Editing a minibinder against a DUF4258 domain-containing protein

The target was a DUF4258 domain-containing protein from Pseudomonadota, possibly one domain of a longer chain. Its binding site combined a partly hydrophobic sheet, an arginine-rich helix and neighbouring loops.

Target sequence: MKLGIVSSHARMSMKRRGIPPLALETLFAYGRIEHAPHGSRVVYFSRVGKAALSKLHPPKQIDRWADMYAVLDPQNEVITVGYRTNRIRRH

Starting minibinder, 65 residues: MLSVEEILRVPAMRIFMKLFGMSQRTLERLLEEVREEGSSSALSAEEIVDEIVSIEIQRLILARQ

A model of the two together, with the target as the first chain:
Amino acid sequence: MKLGIVSSHARMSMKRRGIPPLALETLFAYGRIEHAPHGSRVVYFSRVGKAALSKLHPPKQIDRWADMYAVLDPQNEVITVGYRTNRIRRH
Amino acid sequence: MLSVEEILRVPAMRIFMKLFGMSQRTLERLLEEVREEGSSSALSAEEIVDEIVSIEIQRLILARQ
């Protein structure tokens, strides 16, 4: 999948979370696409994608990037980028 | 403490709700979940939006497994 336009909100989220452009490019190169209602899409690393990622990059970077996702609108613009909630969402 | 109205002023939140069919009722529930985790009082509206979206995206991904 080719990385398209990144919205101002998504760029601000990336800066706040310390996500460099290379991480987003890597997500689009190796991520799984899930189709959502109304033509939107979510890109994230599946279990297979996480394994492939670990063969290509240093382990510490992989740990941070493995939980990353991007949300795309129908025009393929990235409207937000973040990390999946994997530790403290049980309450 | 930010209100639902303040969260809805963030354009990314409104866009996400439209794209994923999220109701305001669902937004209110998710905002309460973020508040209960105990870190929300220091967060900006944009940060709270990011947390809410992350919860919903995780739920979507888990439902597809």
């Amino acid at each position: 999948m080719k990385l398209g336009i990144v919205s101002s909100h998504a760029r601000m989220s990336m800066k706040r979370r310390g996500i460099p452009p290379l991480a987003l490019e890597t997500l689009f190169a190796y991520g799984r696409i899930e189709h959502a209602p109304h033509g939107s899409r979510v890109v994230y690393f599946s279990r297979v994608g996480k394994a492939a990622l670990s063969k290509l990059h240093p382990p510490k970077q992989i740990d941070r990037w493995a939980d990353m996702y991007a949300v795309l609108d129908p025009q393929n613009e990235v409207i937000t980028v973040g990390y999946r909630t994997n530790r403290i969402r049980r309450h | 403490m930010l209100s639902v109205e303040e969260i809805l002023r963030v354009p990314a939140m409104r866009i996400f709700m439209k794209l994923f069919g999220m109701s305001q009722r669902t937004l209110e529930r998710l905002l309460e979940e973020v508040r209960e985790e105990g870190s929300s009082s220091a967060l900006s509206a944009e940060e709270i939006v990011d947390e809410i979206v992350s919860i919903e995206i995780q739920r979507l991904i888990l439902a597809r497994q």

At the start, binder helix 2 laid Ile15, Phe16, Leu19 and Phe20 against a target surface that included Ala36, Ser40, Val42, Val71 and Ile79. Binder helix 4 ran from target His9, Arg16 and Arg17, across Tyr69, to Arg84 and Glu34. All structures and outcomes here were computed, and none was measured. Each variant was built on the best design so far, called the parent, and compared with it.

The first variant, S54D, scored about level with the parent. In binder helix 4, Ser54 had rested against target Tyr69 and made a backbone hydrogen bond to it. Aspartate hydrogen-bonded to target Tyr69 and the Tyr83 backbone and formed a salt bridge with Arg17. The cost of desolvating a carboxylate may have offset these additions, and serine was kept.

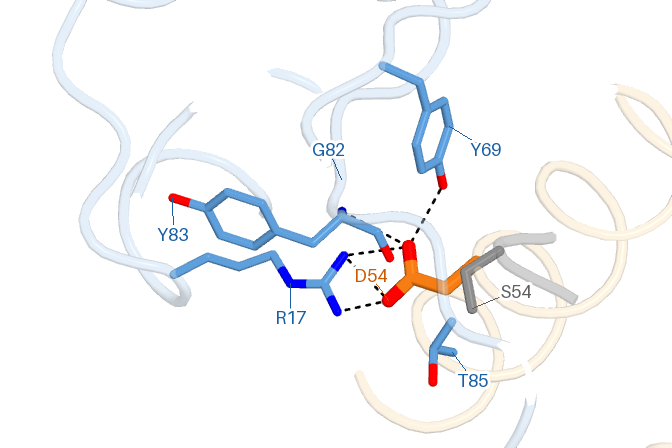
S54D near target Arg17, Tyr69 and Tyr83, with the old side chain in gray, the new one in orange and target residues in blue. Dashes in these pictures mark polar contacts in a single prediction; the discussion ignores those that don't recur across predictions.

A12S, F20N and E47N together scored below the parent. Binder Ser12 added a hydrogen bond to target His9, but Asn47 only grazed target Arg16, and Asn20 gave up the phenylalanine's packing against target Ala36, Val42 and Val71. A small polar amide on that hydrophobic patch was a plausible cause, although the edits were not separated. All three were dropped.

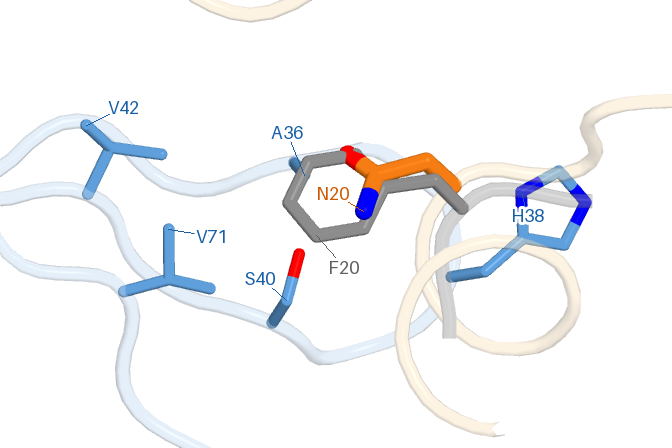
F20N with target Ala36, His38, Ser40, Val42 and Val71.

F20M alone was predicted to be neutral. Methionine at this helix 2 position still met target Ala36 but no longer Val42 or Val71, while binder Leu19 picked up target Ile79. A long, flexible nonpolar chain seemed an adequate substitute for the ring. The parent stayed as it was.

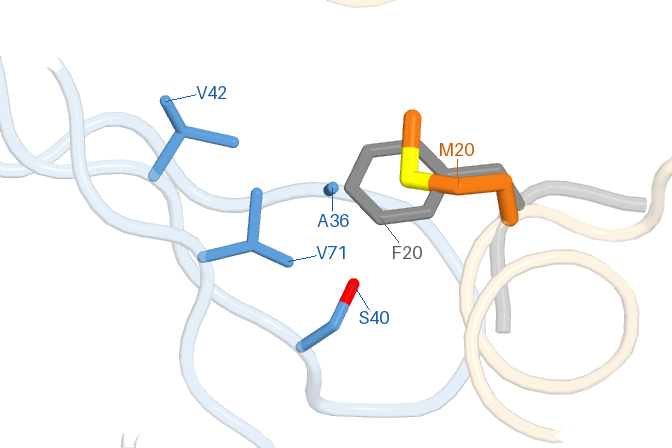
F20M beside target Ala36, Ser40, Val42 and Val71.

E37L made no appreciable difference to the prediction. Glu37, in binder helix 3, had only brushed target Arg89, and leucine was similarly remote from target Arg87. With so little contact on either side of the edit, there was probably little to gain or lose, and it was not adopted.

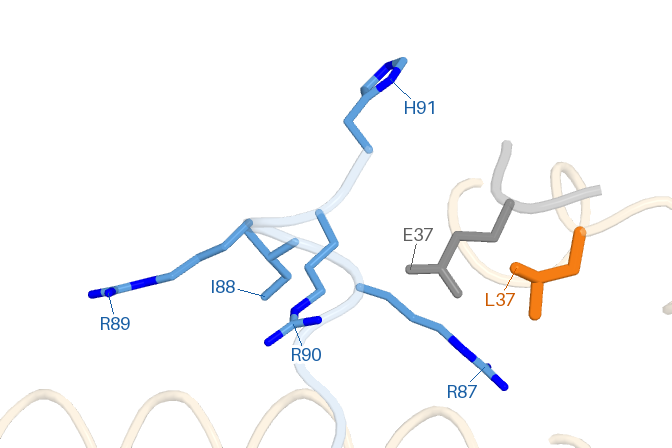
E37L and the target segment from Arg87 to His91.

The R64N variant scored about the same as the parent. Near the end of binder helix 4, Arg64 had formed a salt bridge with target Glu34 and a hydrogen bond to the His35 backbone. Asparagine lost both but hydrogen-bonded to Glu34, suggesting that an uncharged polar partner could serve here. Arginine was retained.

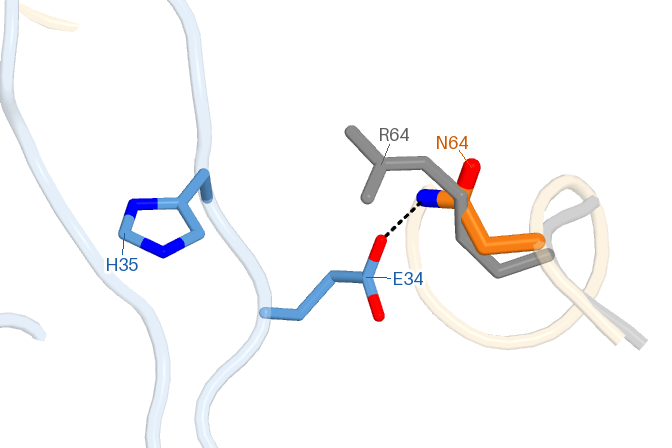
R64N opposite target Glu34 and His35.

F20L was predicted to be deleterious. Leucine lost the ring's contacts with target Ala36, Val42 and Val71 and merely skimmed Pro37. Neighbouring contacts shifted too: binder Phe16 left target Val71 for Ile79 and Thr80, and binder Ile15 lost target Ile79. Since methionine had been tolerated, reach and shape appeared to matter as well as hydrophobicity, with the shorter, branched leucine fitting poorly. The edit was discarded.

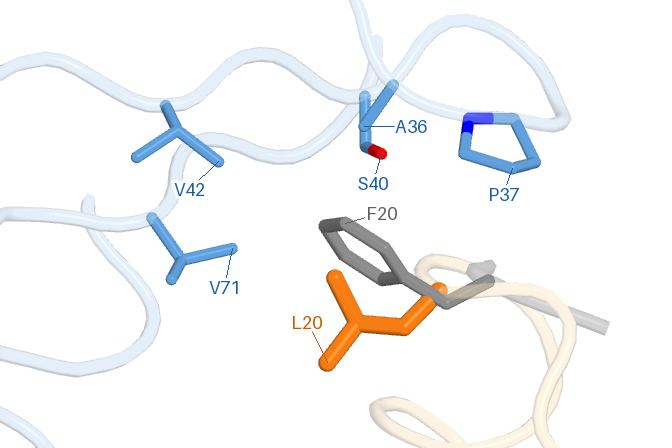
F20L among target Ala36, Pro37, Ser40, Val42 and Val71.

With R64K, the prediction was essentially unchanged. Lysine preserved the packing and salt bridge with target Glu34, as expected of another long cation, but lost the hydrogen bond to the target His35 backbone. That bond again looked dispensable, and the parent stood.

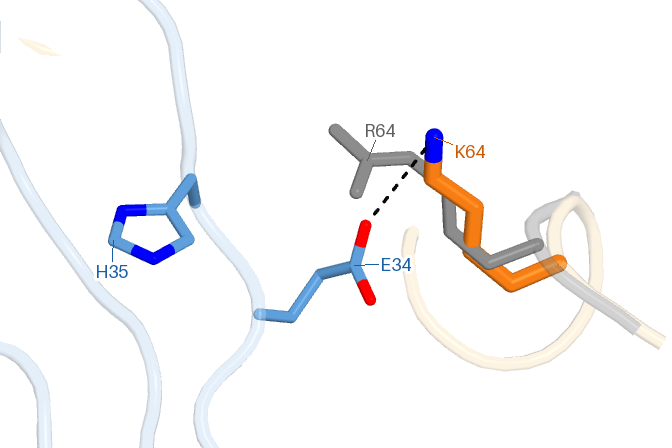
R64K with target Glu34 and His35.

I15R scored above the parent. Ile15, in binder helix 2, had packed against target Ile79. Arginine kept that contact and added salt bridges to target Asp73 and Glu77. Its aliphatic stem probably did the isoleucine's job while its charged tip reached the acidic pair bordering the hydrophobic surface. This variant became the parent.

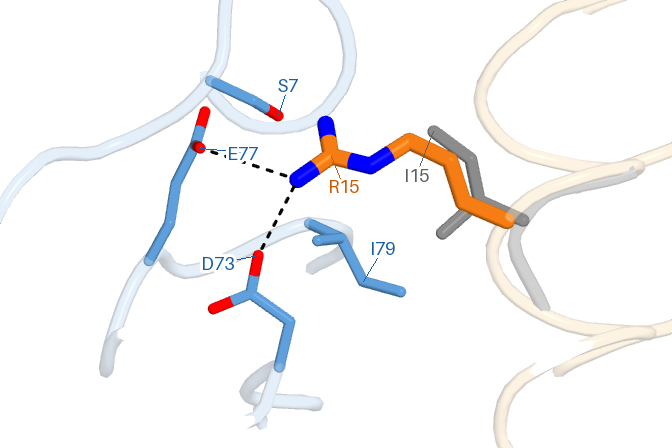
I15R with target Ser7, Asp73, Glu77 and Ile79.

The combination of L19P, E47I and I57A scored below the new parent. Binder Pro19 gained a backbone hydrogen bond with target His38 but lost Asp73, while binder Ile47 still lay against target Arg16. Binder Ala57 kept target Val42 and Tyr69 but fell short of Val71, which binder Phe20 also lost. Proline may have strained helix 2, and alanine may have thinned the hydrophobic centre, but neither effect was isolated. None of the edits was kept.

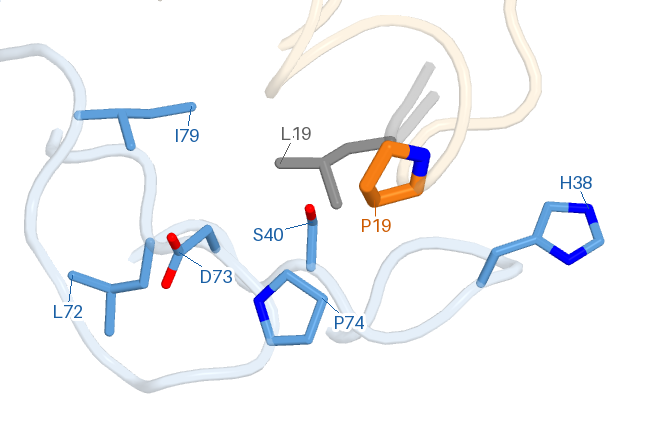
L19P near target His38, Ser40, Asp73 and Pro74.

The variant carrying K18Y, F20M and L60W scored far above the parent. In binder helix 2, Lys18 had lacked a stable target contact, whereas Tyr18 lay against target His38 and made a backbone hydrogen bond to it. In helix 4, Leu60 had met only target Glu34, whereas Trp60 covered target Glu34, His35, Ala36 and Val42. Binder Met20 held target Ala36 and Val42 but gave up Ser40 and Val71, and binder Leu19 gained a backbone hydrogen bond to target Ser40.

The two broad aromatic side chains plausibly extended the interface along this target strand and its adjoining loop. F20M had been neutral in the earlier parent, which pointed toward the other two edits, but their separate contributions remained unknown. All three were carried forward with I15R as the next parent.

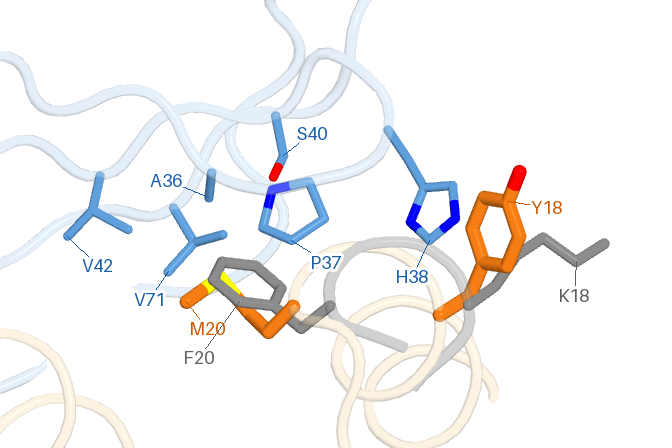
F20M and K18Y with target Ala36, Pro37, His38, Ser40, Val42 and Val71.

Against this parent, Q58D was predicted to be neutral. Gln58, in binder helix 4, had hydrogen-bonded to target Arg84 and Asn86. The shorter aspartate lost Asn86 but formed a salt bridge with Arg84, apparently an even exchange. Glutamine stayed.

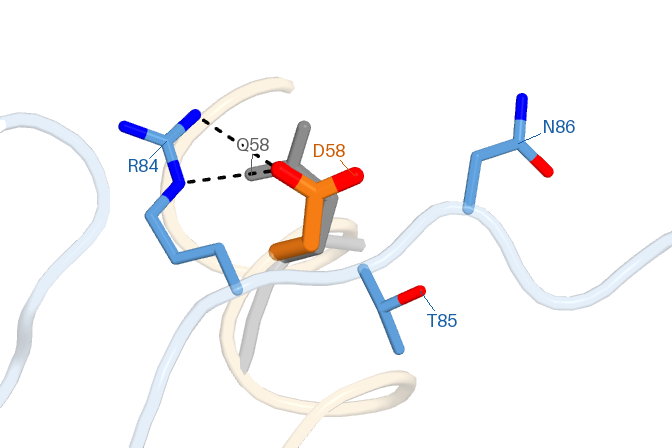
Q58D beside target Arg84, Thr85 and Asn86.

L19N scored on a par with the parent and was not adopted. Like leucine, asparagine touched target Ser40, Asp73 and Ile79 and made the backbone hydrogen bond to Ser40. The two side chains are similar in size, and this partly polar spot seemed not to demand a hydrophobic one.

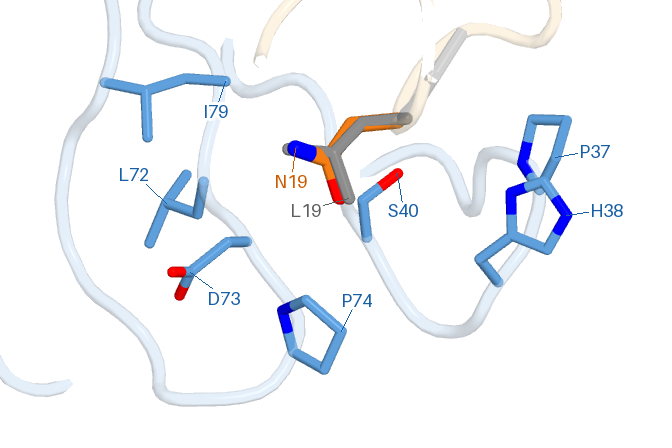
L19N among target His38, Ser40, Asp73 and Ile79.

Together, S39R, S54D and Q58D were predicted to be neutral. Binder loop position 39 had no lasting target contact before or after. Binder Asp54 replaced a hydrogen bond to target Arg17 with a salt bridge, and binder Asp58 did the same at target Arg84 while losing Asn86. As with the single edits, adding charge where hydrogen bonds already existed brought no evident advantage. The parent was unchanged.

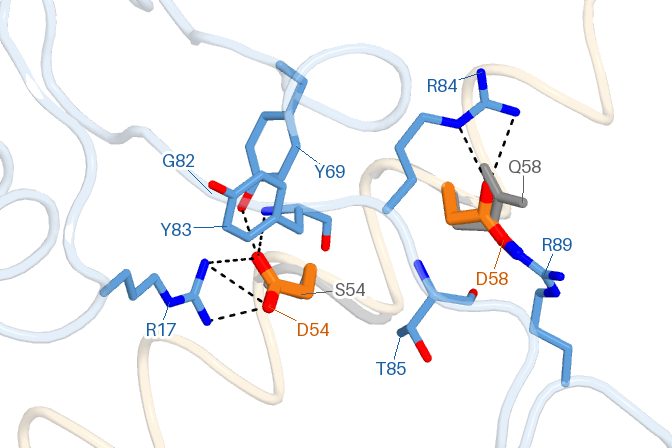
S54D and Q58D with target Arg17, Tyr69, Tyr83, Arg84 and Thr85.

E46D left the prediction about where it was. Both acids packed against target His9 from the early part of binder helix 4, so shortening the side chain by one methylene seemed immaterial. Glutamate was kept.

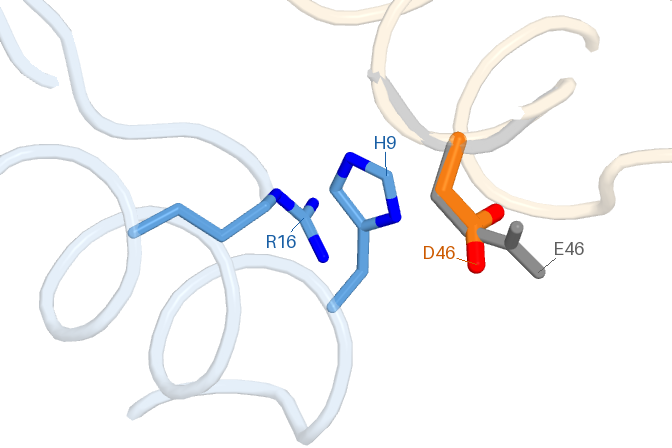
E46D near target His9 and Arg16.

V10A, Y18W and D50M as a set scored far below the parent and were dropped. Binder Ala10 lost only a glancing contact with target His9, and binder Trp18 kept the tyrosine's interactions with target His38. In helix 4, binder Asp50 had hydrogen-bonded to target His9 and Ser13 and formed a salt bridge with Arg16, whereas methionine simply lay against Ser13, Arg16 and Arg17. Binder Glu46, Glu47 and Val49 also lost their packing on that target helix. A poor fit of methionine to this polar surface was a reasonable suspicion, though D50M was never tested alone.

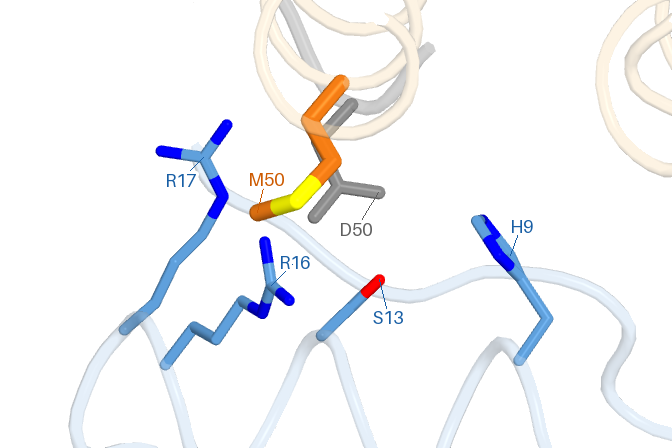
D50M facing target His9, Ser13, Arg16 and Arg17.

L30I, E37K and R64F were predicted to be deleterious in combination. Position 30, in binder helix 3, stayed clear of the target, so contacts could not reveal its effect. Binder Lys37 replaced a salt bridge to target Arg87 with a meeting of like charges, and binder Phe64 touched target Glu34 without pairing with its charge. Either mismatch could have mattered, since the earlier tolerated edits at these positions had neither introduced repulsion nor removed Glu34's polar partner. The parent was retained.

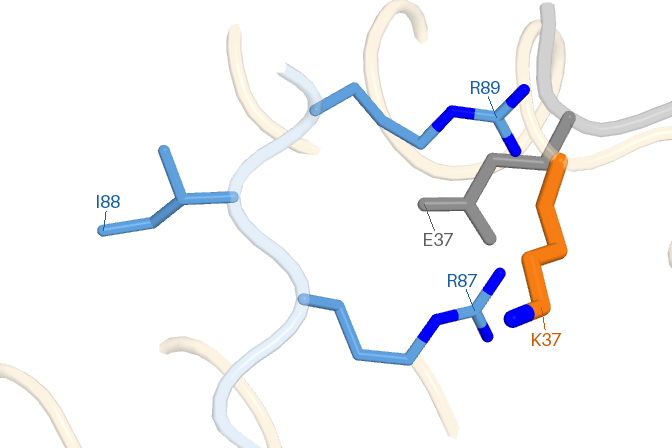
E37K alongside target Arg87, Ile88 and Arg89.

The variant with A12V, D50Y and Q58E scored about even with the parent and was not adopted. Binder Val12 still touched target His9, and binder Glu58 formed a salt bridge with target Arg84. Binder Tyr50 lost the aspartate's polar network but packed against target Arg17 and Gly82 and hydrogen-bonded to the Tyr83 backbone. These contacts, or the accompanying edits, may have compensated. Losing the aspartate's network therefore seemed insufficient by itself to explain the large drop in the D50M variant.

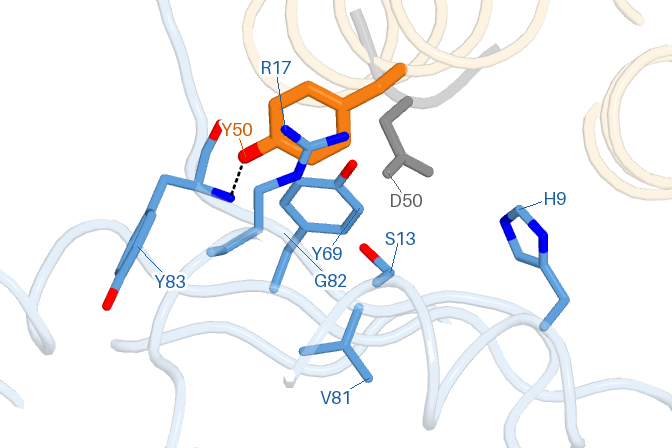
D50Y with target His9, Ser13, Arg17, Gly82 and Tyr83.

The best design overall carried I15R, K18Y, F20M and L60W. It scored far above the starting design, and its interface was predicted with confidence.

Final sequence: MLSVEEILRVPAMRRFMYLMGMSQRTLERLLEEVREEGSSSALSAEEIVDEIVSIEIQRWILARQ

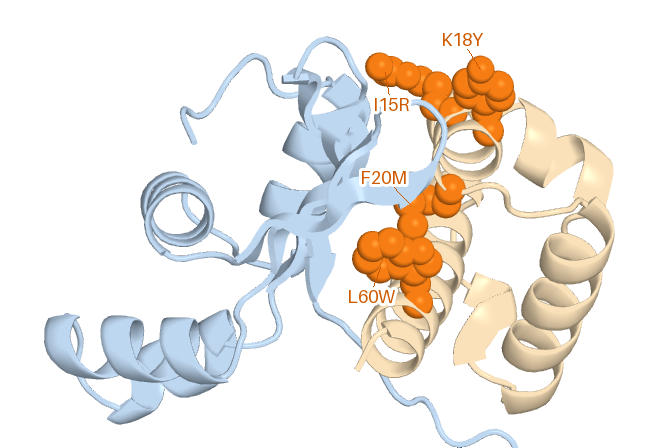
The whole final complex, with the target in pale blue, the binder in pale orange and the side chains that differ from the start as orange spheres.

The predictions favored a binder with a hydrophobic centre, in which binder Phe16, Met20, Val53 and Ile57 covered target Ala36, Val42, Tyr69 and Val71. Binder position 20 suited phenylalanine or methionine. The gains came around this centre: arginine at binder position 15 reached target Asp73 and Glu77 without giving up Ile79, and tyrosine at 18 and tryptophan at 60, introduced together with Met20, covered target His38 and the strand from Glu34 to Ala36.

On the polar side, the favored design set binder Asp50 against target His9, Ser13 and Arg16, although tyrosine was tolerated there in one combination. Binder positions 54 and 58 accepted either neutral hydrogen-bonding or acidic side chains, position 19 accepted leucine or asparagine, and position 64 accepted a cation or an amide facing target Glu34. Extra salt bridges did not by themselves improve predicted binding. The clearest thing to avoid was leucine at binder position 20. With less certainty, because they appeared only alongside other edits, the predictions also disfavored asparagine at 20, proline at 19, alanine at 57, methionine at 50, lysine at 37 and phenylalanine at 64.